# Minibinder design against a Halieaceae AraC/XylS-type protein

The target is an HTH araC/xylS-type domain-containing protein from Halieaceae.

Target sequence: MPRERPSHQICTAERVLKILLESNLARVRADSVAETLGMSGTTLRRRLRQDHTCYQFLLDRVRQYRCERSLRDRWRPGKCLADELGYLEVNSFYRAFQRWTGLTYSQYREQSGY

Starting binder sequence: DEARLRSSVVNFMLFLLMMADEYKQEVKRSGGEGREELRREFEARAERYFARIRRKVRGNPRLLRKAKRLYRRFMRAISR

Modelled complex:
């Protein structure tokens, strides 16, 4: 049982999201986020599970948000976006993009008039 | 079941944080022009999602209270 009854008002997931929304996603790492919050990676994982989420889910949602914002005004090469969002391989980005939108990256370009 | 409701509240929190960030960015990009109308638009979007969450968690007082607190905090954040 956590002894943080007063801290139940401050959700760990919220703290992580705020950090990720301000982070350079190309460089951010889970261990760095945990250190910023004053906890180990193991403790962060446990507390996020208590919030019914996990680091990768939160990161995925922030990546989706940044991707959508980046494409609002102009088209971007997929490799450039993948790098900015912190994907090690561009194919991982393409799979995530299709999961988010239901369209491949090139289908989305065509539909959006780019 | 309760885990699904908690996950829904986490998703609502994520939505509100992203909305607050988007609002801040739009105000900066426009130099503050049309802020009142922009705020009303963002409030309406948040209210629609909040209405769904309120219905979903209405039988769980703790989660309902958490959702209400998140919503009020968002509304205050975009009022400034």
């Amino acid at each position: 049982m956590p002894r943080e009854r007063p801290s139940h008002q401050i959700c760990t997931a919220e703290r992580v999201l705020k950090i990720l929304l301000e982070s350079n996603l190309a460089r951010v790492r889970a261990d760095s986020v945990a250190e910023t919050l004053g906890m180990s990676g193991t403790t962060l994982r446990r507390r996020l599970r208590q919030d019914h989420t996990c680091y990768q889910f939160l990161l995925d949602r922030v990546r989706q948000y940044r991707c959508e914002r980046s494409l609002r005004d102009r088209w971007r090469p997929g490799k450039c976006l993948a790098d900015e969002l912190g994907y090690l391989e561009v194919n991982s980005f393409y799979r995530a993009f299709q999961r988010w939108t239901g369209l491949t990256y090139s289908q989305y370009r065509e539909q959006s008039g780019y | 079941d309760e885990a699904r409701l908690r996950s829904s509240v986490v998703n609502f929190m994520l939505f509100l944080l992203m909305m607050a960030d988007e609002y801040k960015q739009e105000v900066k990009r426009s130099g503050g022009e049309g802020r009142e109308e922009l705020r009303r638009e963002f409030e309406a979007r948040a209210e629609r999602y909040f209405a769904r969450i309120r219905r979903k968690v209405r039988g769980n007082p703790r989660l309902l209270r958490k959702a209400k607190r998140l919503y009020r905090r968002f509304m205050r954040a975009i009022s400034r």

All structures and effects on binding described here come from computation, not from experiment.

## 1. M13->H

The change M13->H, on binder helix 1, is neither favored nor disfavored by the calculation, so the starting design remains the baseline. Methionine rests against target C11, A13 and E14, whereas histidine only grazes E14. The binder also shifts, losing the hydrogen bonds from its S7 to the target H52 backbone and from its N11 to target R61. The contacts do not explain why these losses cost so little.

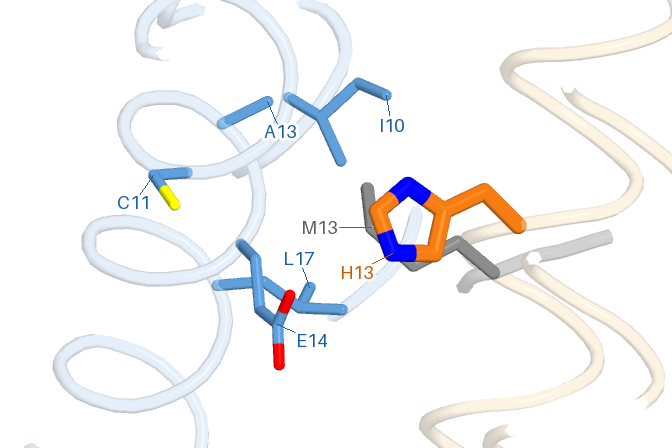
Binder M13->H near target C11, A13 and E14, with the old side chain in gray, the new one in orange and target residues in blue. These views use one predicted model apiece and draw its polar contacts as dashes; a bond that most other predictions lack is treated as absent in the text.

## 2. M13->K

Lysine at the same position, M13->K, is disfavored and is not kept. The model cannot place this variant reliably, so there are no new contacts to compare with those of methionine. Since histidine is tolerated, a full positive charge may be the difficulty: partly burying it against target C11 and A13 could cost more than nearby target E14 repays.

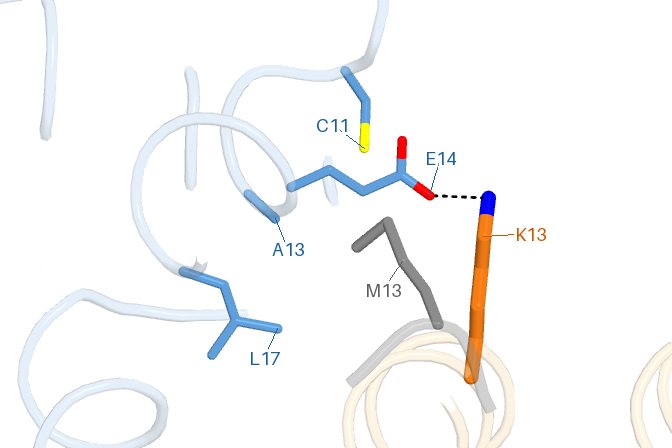
Binder M13->K with target C11, A13, E14 and L17.

## 3. E22->R

The calculation is indifferent to E22->R on helix 1, and the baseline stands. Binder E22 has a salt bridge to target R72 and a backbone hydrogen bond with target Y65. Arginine pairs with target E68 instead, while bringing its positive charge close to R72. The new attraction may roughly offset the lost contacts and the added repulsion.

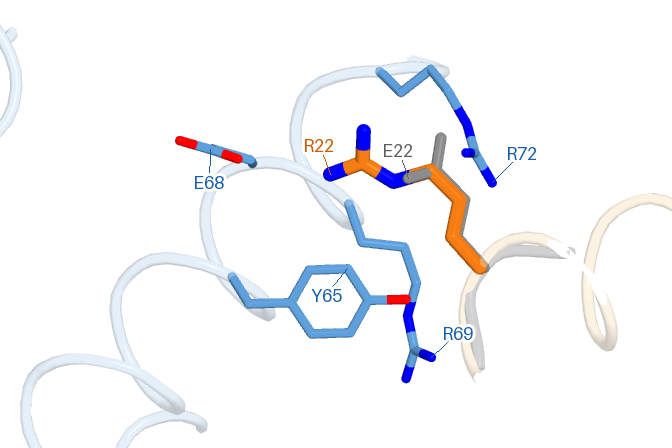
Binder E22->R among target Y65, E68, R69 and R72.

## 4. K66->R

On helix 3, K66->R comes out level with the baseline and is set aside. Both side chains are positive, and both only brush target C11. Elsewhere, binder L14 gains contact with target F57, while binder S7 loses its hydrogen bond and Q25 its packing. A conservative swap at the rim of the interface seems to matter little.

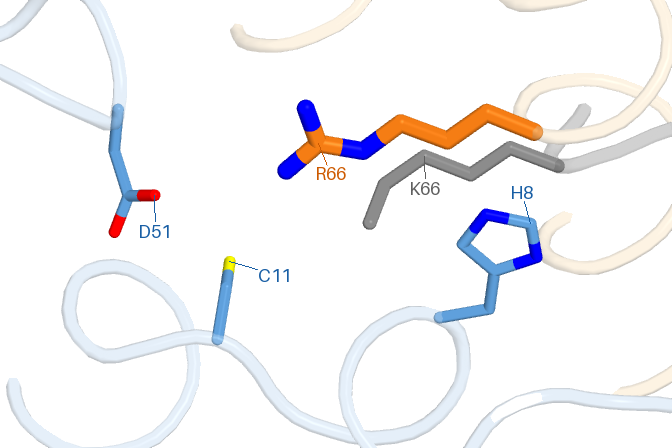
Binder K66->R with target H8, C11 and D51.

## 5. N11->L

The calculation disfavors N11->L on helix 1, so asparagine stays. In the baseline it forms a hydrogen bond with target R61, while the leucine variant has no dependable binding arrangement. Leucine is similar in size but nonpolar, and may be a poor neighbor for the charged end of arginine. The hydrogen bond alone is unlikely to be the explanation, because variant 1 loses it without penalty.

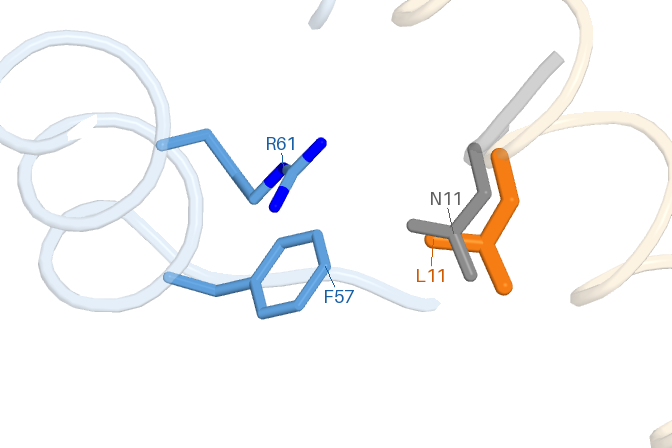
Binder N11->L beside target F57 and R61.

## 6. A3->E and V10->M

Together, A3->E and V10->M on helix 1 are favored, and this variant becomes the baseline. Binder A3 hardly reaches target H52, but glutamate forms a hydrogen bond with it, while binder R6 and S7 lose theirs to that residue. Binder V10 only skims target A13, D51 and T53, whereas the longer methionine settles against A13 and D51.

Further along the helix, binder L14 gains contact with target F57, and binder D21 forms a salt bridge with target R69. Longer side chains plausibly close gaps at the interface, though neither change can be credited separately.

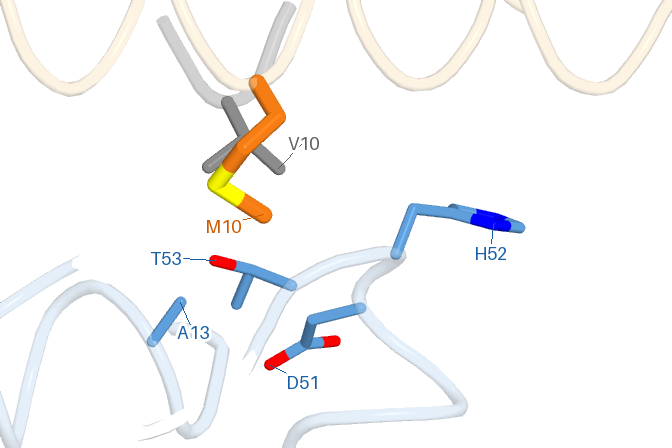
Binder V10->M with target A13, D51, H52 and T53.

## 7. Q25->Y

Q25->Y, toward the far end of helix 1, is favored by the calculation and joins the baseline. Glutamine makes only glancing contact with target R69. Tyrosine lies against that arginine and forms a hydrogen bond with target D73, which also gains a salt bridge from binder R29. A broad ring with a polar tip appears to suit this charged patch, even though binder M10 loses its packing against target A13 and D51.

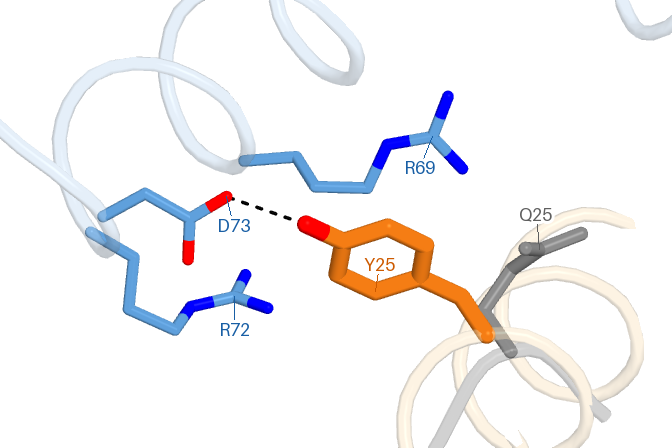
Binder Q25->Y near target R69, R72 and D73.

## 8. L17->E and R69->S

The variant combining L17->E on helix 1 with R69->S on helix 3 is strongly disfavored, and both changes are dropped. Binder L17 sits against target E14 and L17. Glutamate keeps those contacts and adds target K18, but puts a negative charge beside E14. Binder R69 only grazes target S7 and H8, and serine still grazes S7. Repulsion and partial burial of a charge at binder position 17 are the likelier cause, although the two changes are not separated.

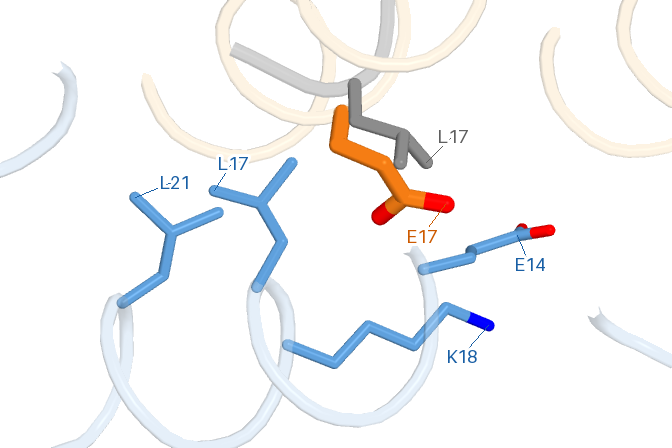
Binder L17->E with target E14, L17, K18 and L21.

## 9. D21->S

The calculation strongly disfavors D21->S on helix 1, and the baseline keeps aspartate. Binder D21 lies against target L21 and Y65, forms a hydrogen bond with Y65 and makes a salt bridge with target R69. The shorter, uncharged serine retains only the contact with L21. Such a large effect from a single change suggests that the carboxylate anchors this part of the interface.

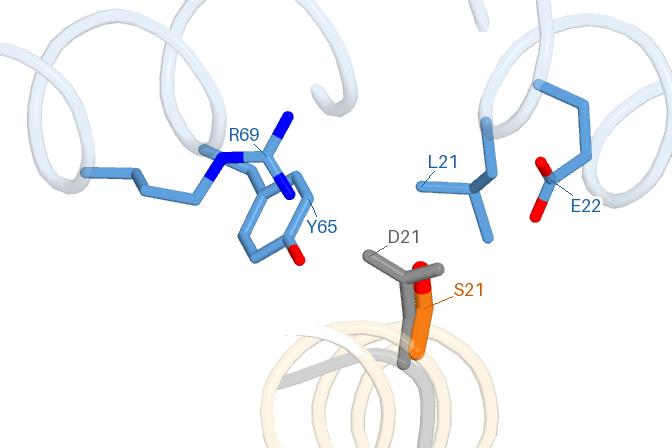
Binder D21->S with target L21, E22, Y65 and R69.

## 10. M18->Q and R69->Q

Pairing M18->Q on helix 1 with R69->Q on helix 3 is heavily disfavored, leaving the baseline as it is. Binder M18 contacts target R61 and Y65, while glutamine keeps only Y65. Binder position 69 loses its faint contact with target S7 and H8. Packing also rearranges nearby, with binder L14 trading target L58 for R61. The more plausible cause is a polar amide replacing nonpolar surface at binder position 18, but the pair does not isolate it.

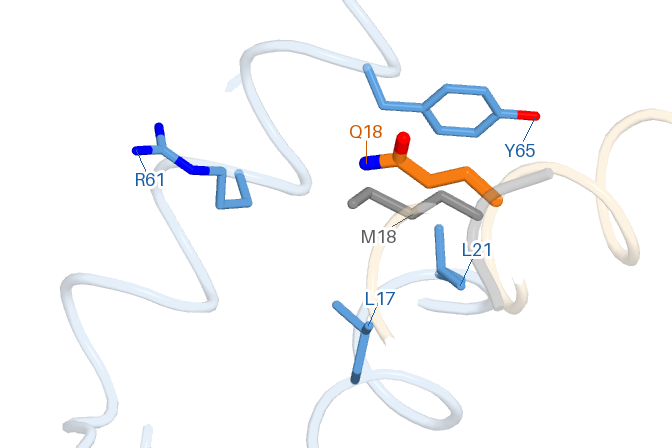
Binder M18->Q among target L17, L21, R61 and Y65.

## 11. L70->F

L70->F on helix 3 is disfavored and is not carried forward. Neither leucine nor phenylalanine touches the target consistently, so direct contacts do not explain the result. The larger ring may disturb how the binder's helices fit together. That would be consistent with the shifts on helix 1, where binder M13 loses target C11 and binder M10 regains target A13 and D51.

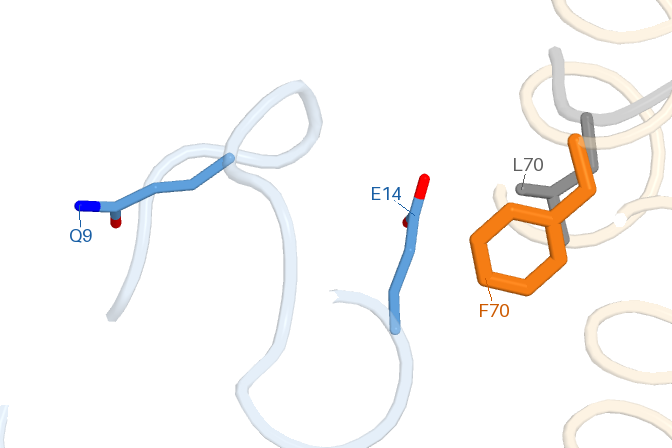
Binder L70->F with target Q9 and E14.

## 12. M18->H and R73->L

With M18->H on helix 1 and R73->L on helix 3, the variant is strongly disfavored, and neither change is kept. In the baseline, binder M18 rests on target R61 and Y65, and binder R73 forms a salt bridge with target E14. The variant's position on the target is too uncertain to assign contacts. Histidine brings a rigid polar ring to a packing site, and leucine cannot form a salt bridge, so either or both could be responsible.

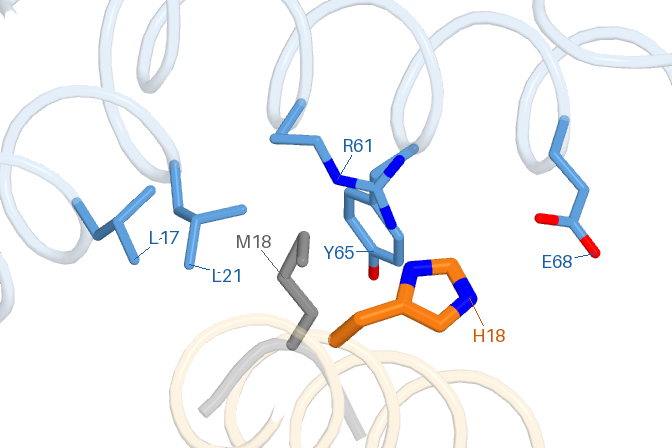
Binder M18->H with target L17, L21, R61, Y65 and E68.

## 13. R69->M

The calculation shows no preference for R69->M on helix 3, so the baseline is unchanged. Arginine's light contact with target S7 and H8 disappears, and methionine makes no lasting contact in its place. The charge here seems dispensable. This supports, without proving, the view that the penalties in variants 8 and 10 arise at binder positions 17 and 18.

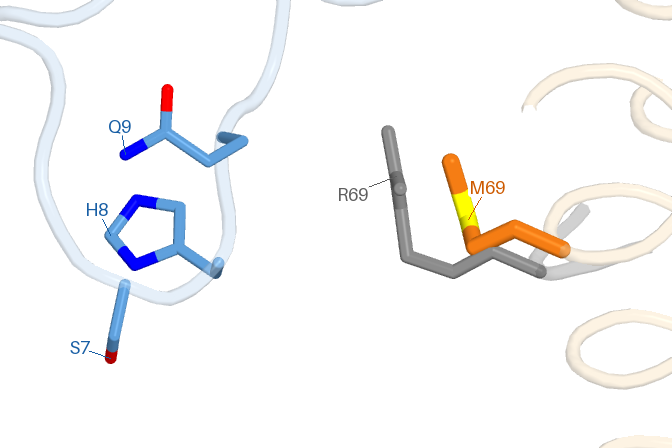
Binder R69->M near target S7, H8 and Q9.

## 14. F15->S

The calculation favors F15->S on helix 1, making it part of the baseline. Despite its size, phenylalanine has no persistent contact with the target, whereas serine forms a hydrogen bond with target R61. The gain probably comes from giving the arginine a polar partner, and perhaps also from removing a bulky ring at the edge of the interface.

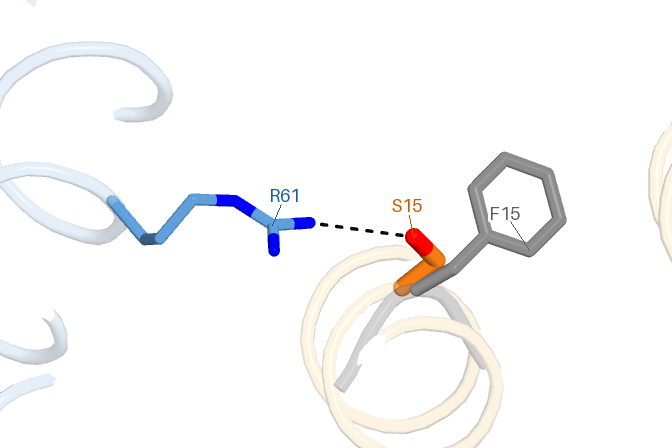
Binder F15->S beside target R61.

## 15. S7->N and D21->S

Made together on helix 1, S7->N and D21->S are strongly disfavored, and the baseline holds. Binder S7 only brushes target H52, and asparagine has no stable contact. Serine at binder position 21 loses the hydrogen bond to target Y65 and the salt bridge to target R69, and scarcely reaches target L21 and Y65. Because D21->S alone carries a large penalty in variant 9, it probably accounts for most of this one.

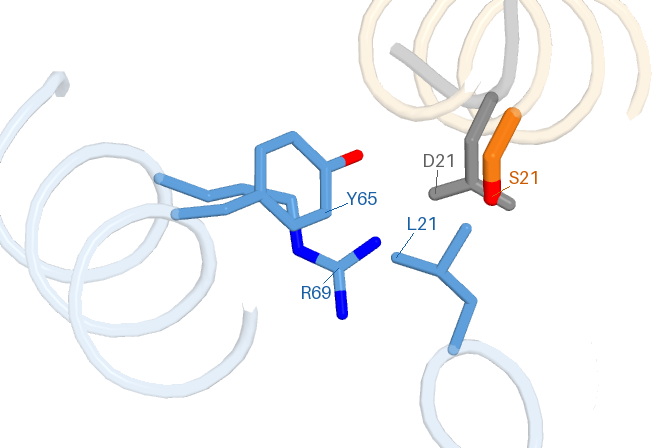
Binder D21->S with target L21, Y65 and R69.

## 16. R62->S and K66->Q

R62->S and K66->Q, both on helix 3, are neither favored nor disfavored as a pair and are not adopted. Binder position 62 gives up a marginal contact with target R5, while position 66 picks up an equally marginal one with target Q9. These two positive charges appear to lie too far from the main interface to contribute much.

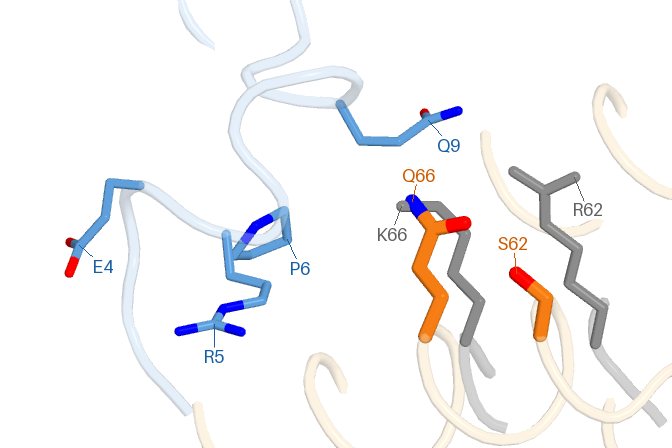
Binder R62->S and K66->Q with target E4, R5, P6 and Q9.

## 17. M18->L

M18->L on helix 1 is favored by the calculation and is kept. In the current baseline, methionine packs only against target R61. Leucine reaches target L17, L21, R61 and Y65, and neighboring binder L14 gains contact with target F57. Its branched, nonpolar side chain seems to fill the space between these residues better. A preference for nonpolar packing would also fit the disfavored variants that carry glutamine or histidine here.

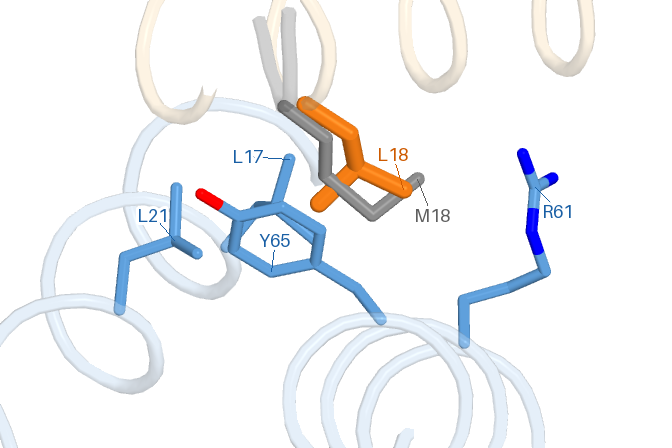
Binder M18->L among target L17, L21, R61 and Y65.

## Final design

Variant 17 is the best design overall, carrying A3->E, V10->M, F15->S, M18->L and Q25->Y. The calculation strongly favors it over the starting design, and its interface is predicted with confidence.

Final binder sequence: DEERLRSSVMNFMLSLLLMADEYKYEVKRSGGEGREELRREFEARAERYFARIRRKVRGNPRLLRKAKRLYRRFMRAISR

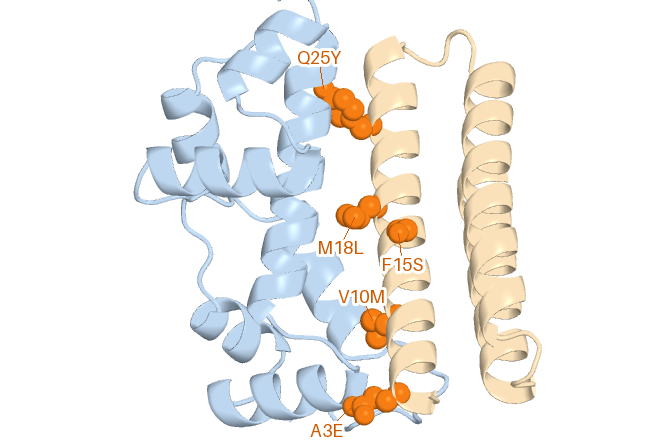
The final complex, with the target in pale blue, the binder in pale orange and side chains that differ from the start as orange spheres.

## What this target wants from a binder

The predictions favor an interface carried mainly by one helix with a nonpolar central stripe. Binder M10, M13, L14, L17 and L18 cover a surface that includes target C11, A13, L17, L21, F57 and L58. Leucine is preferred to methionine at binder position 18, while position 13 tolerates histidine.

Around that stripe, the predictions favor polar partners for the target's charged and aromatic residues. The clearest case is binder D21, which engages target Y65 and R69. A small hydroxyl at binder position 15 suits target R61, and a tyrosine at position 25 suits target R69. Binder E3, favored together with M10, sits against target H52. Salt bridges link binder E22 and E26 to target R72, binder R29 to target D73, and binder R73 to target E14, although position 22 also accepts arginine.

On the binder, the predictions argue against serine at position 21, lysine at 13, leucine at 11 and phenylalanine at 70. Paired changes also suggest avoiding a negative charge at 17, polar side chains at 18 and possibly the loss of R73. Binder positions 62, 66 and 69 appear to offer little predicted gain in binding.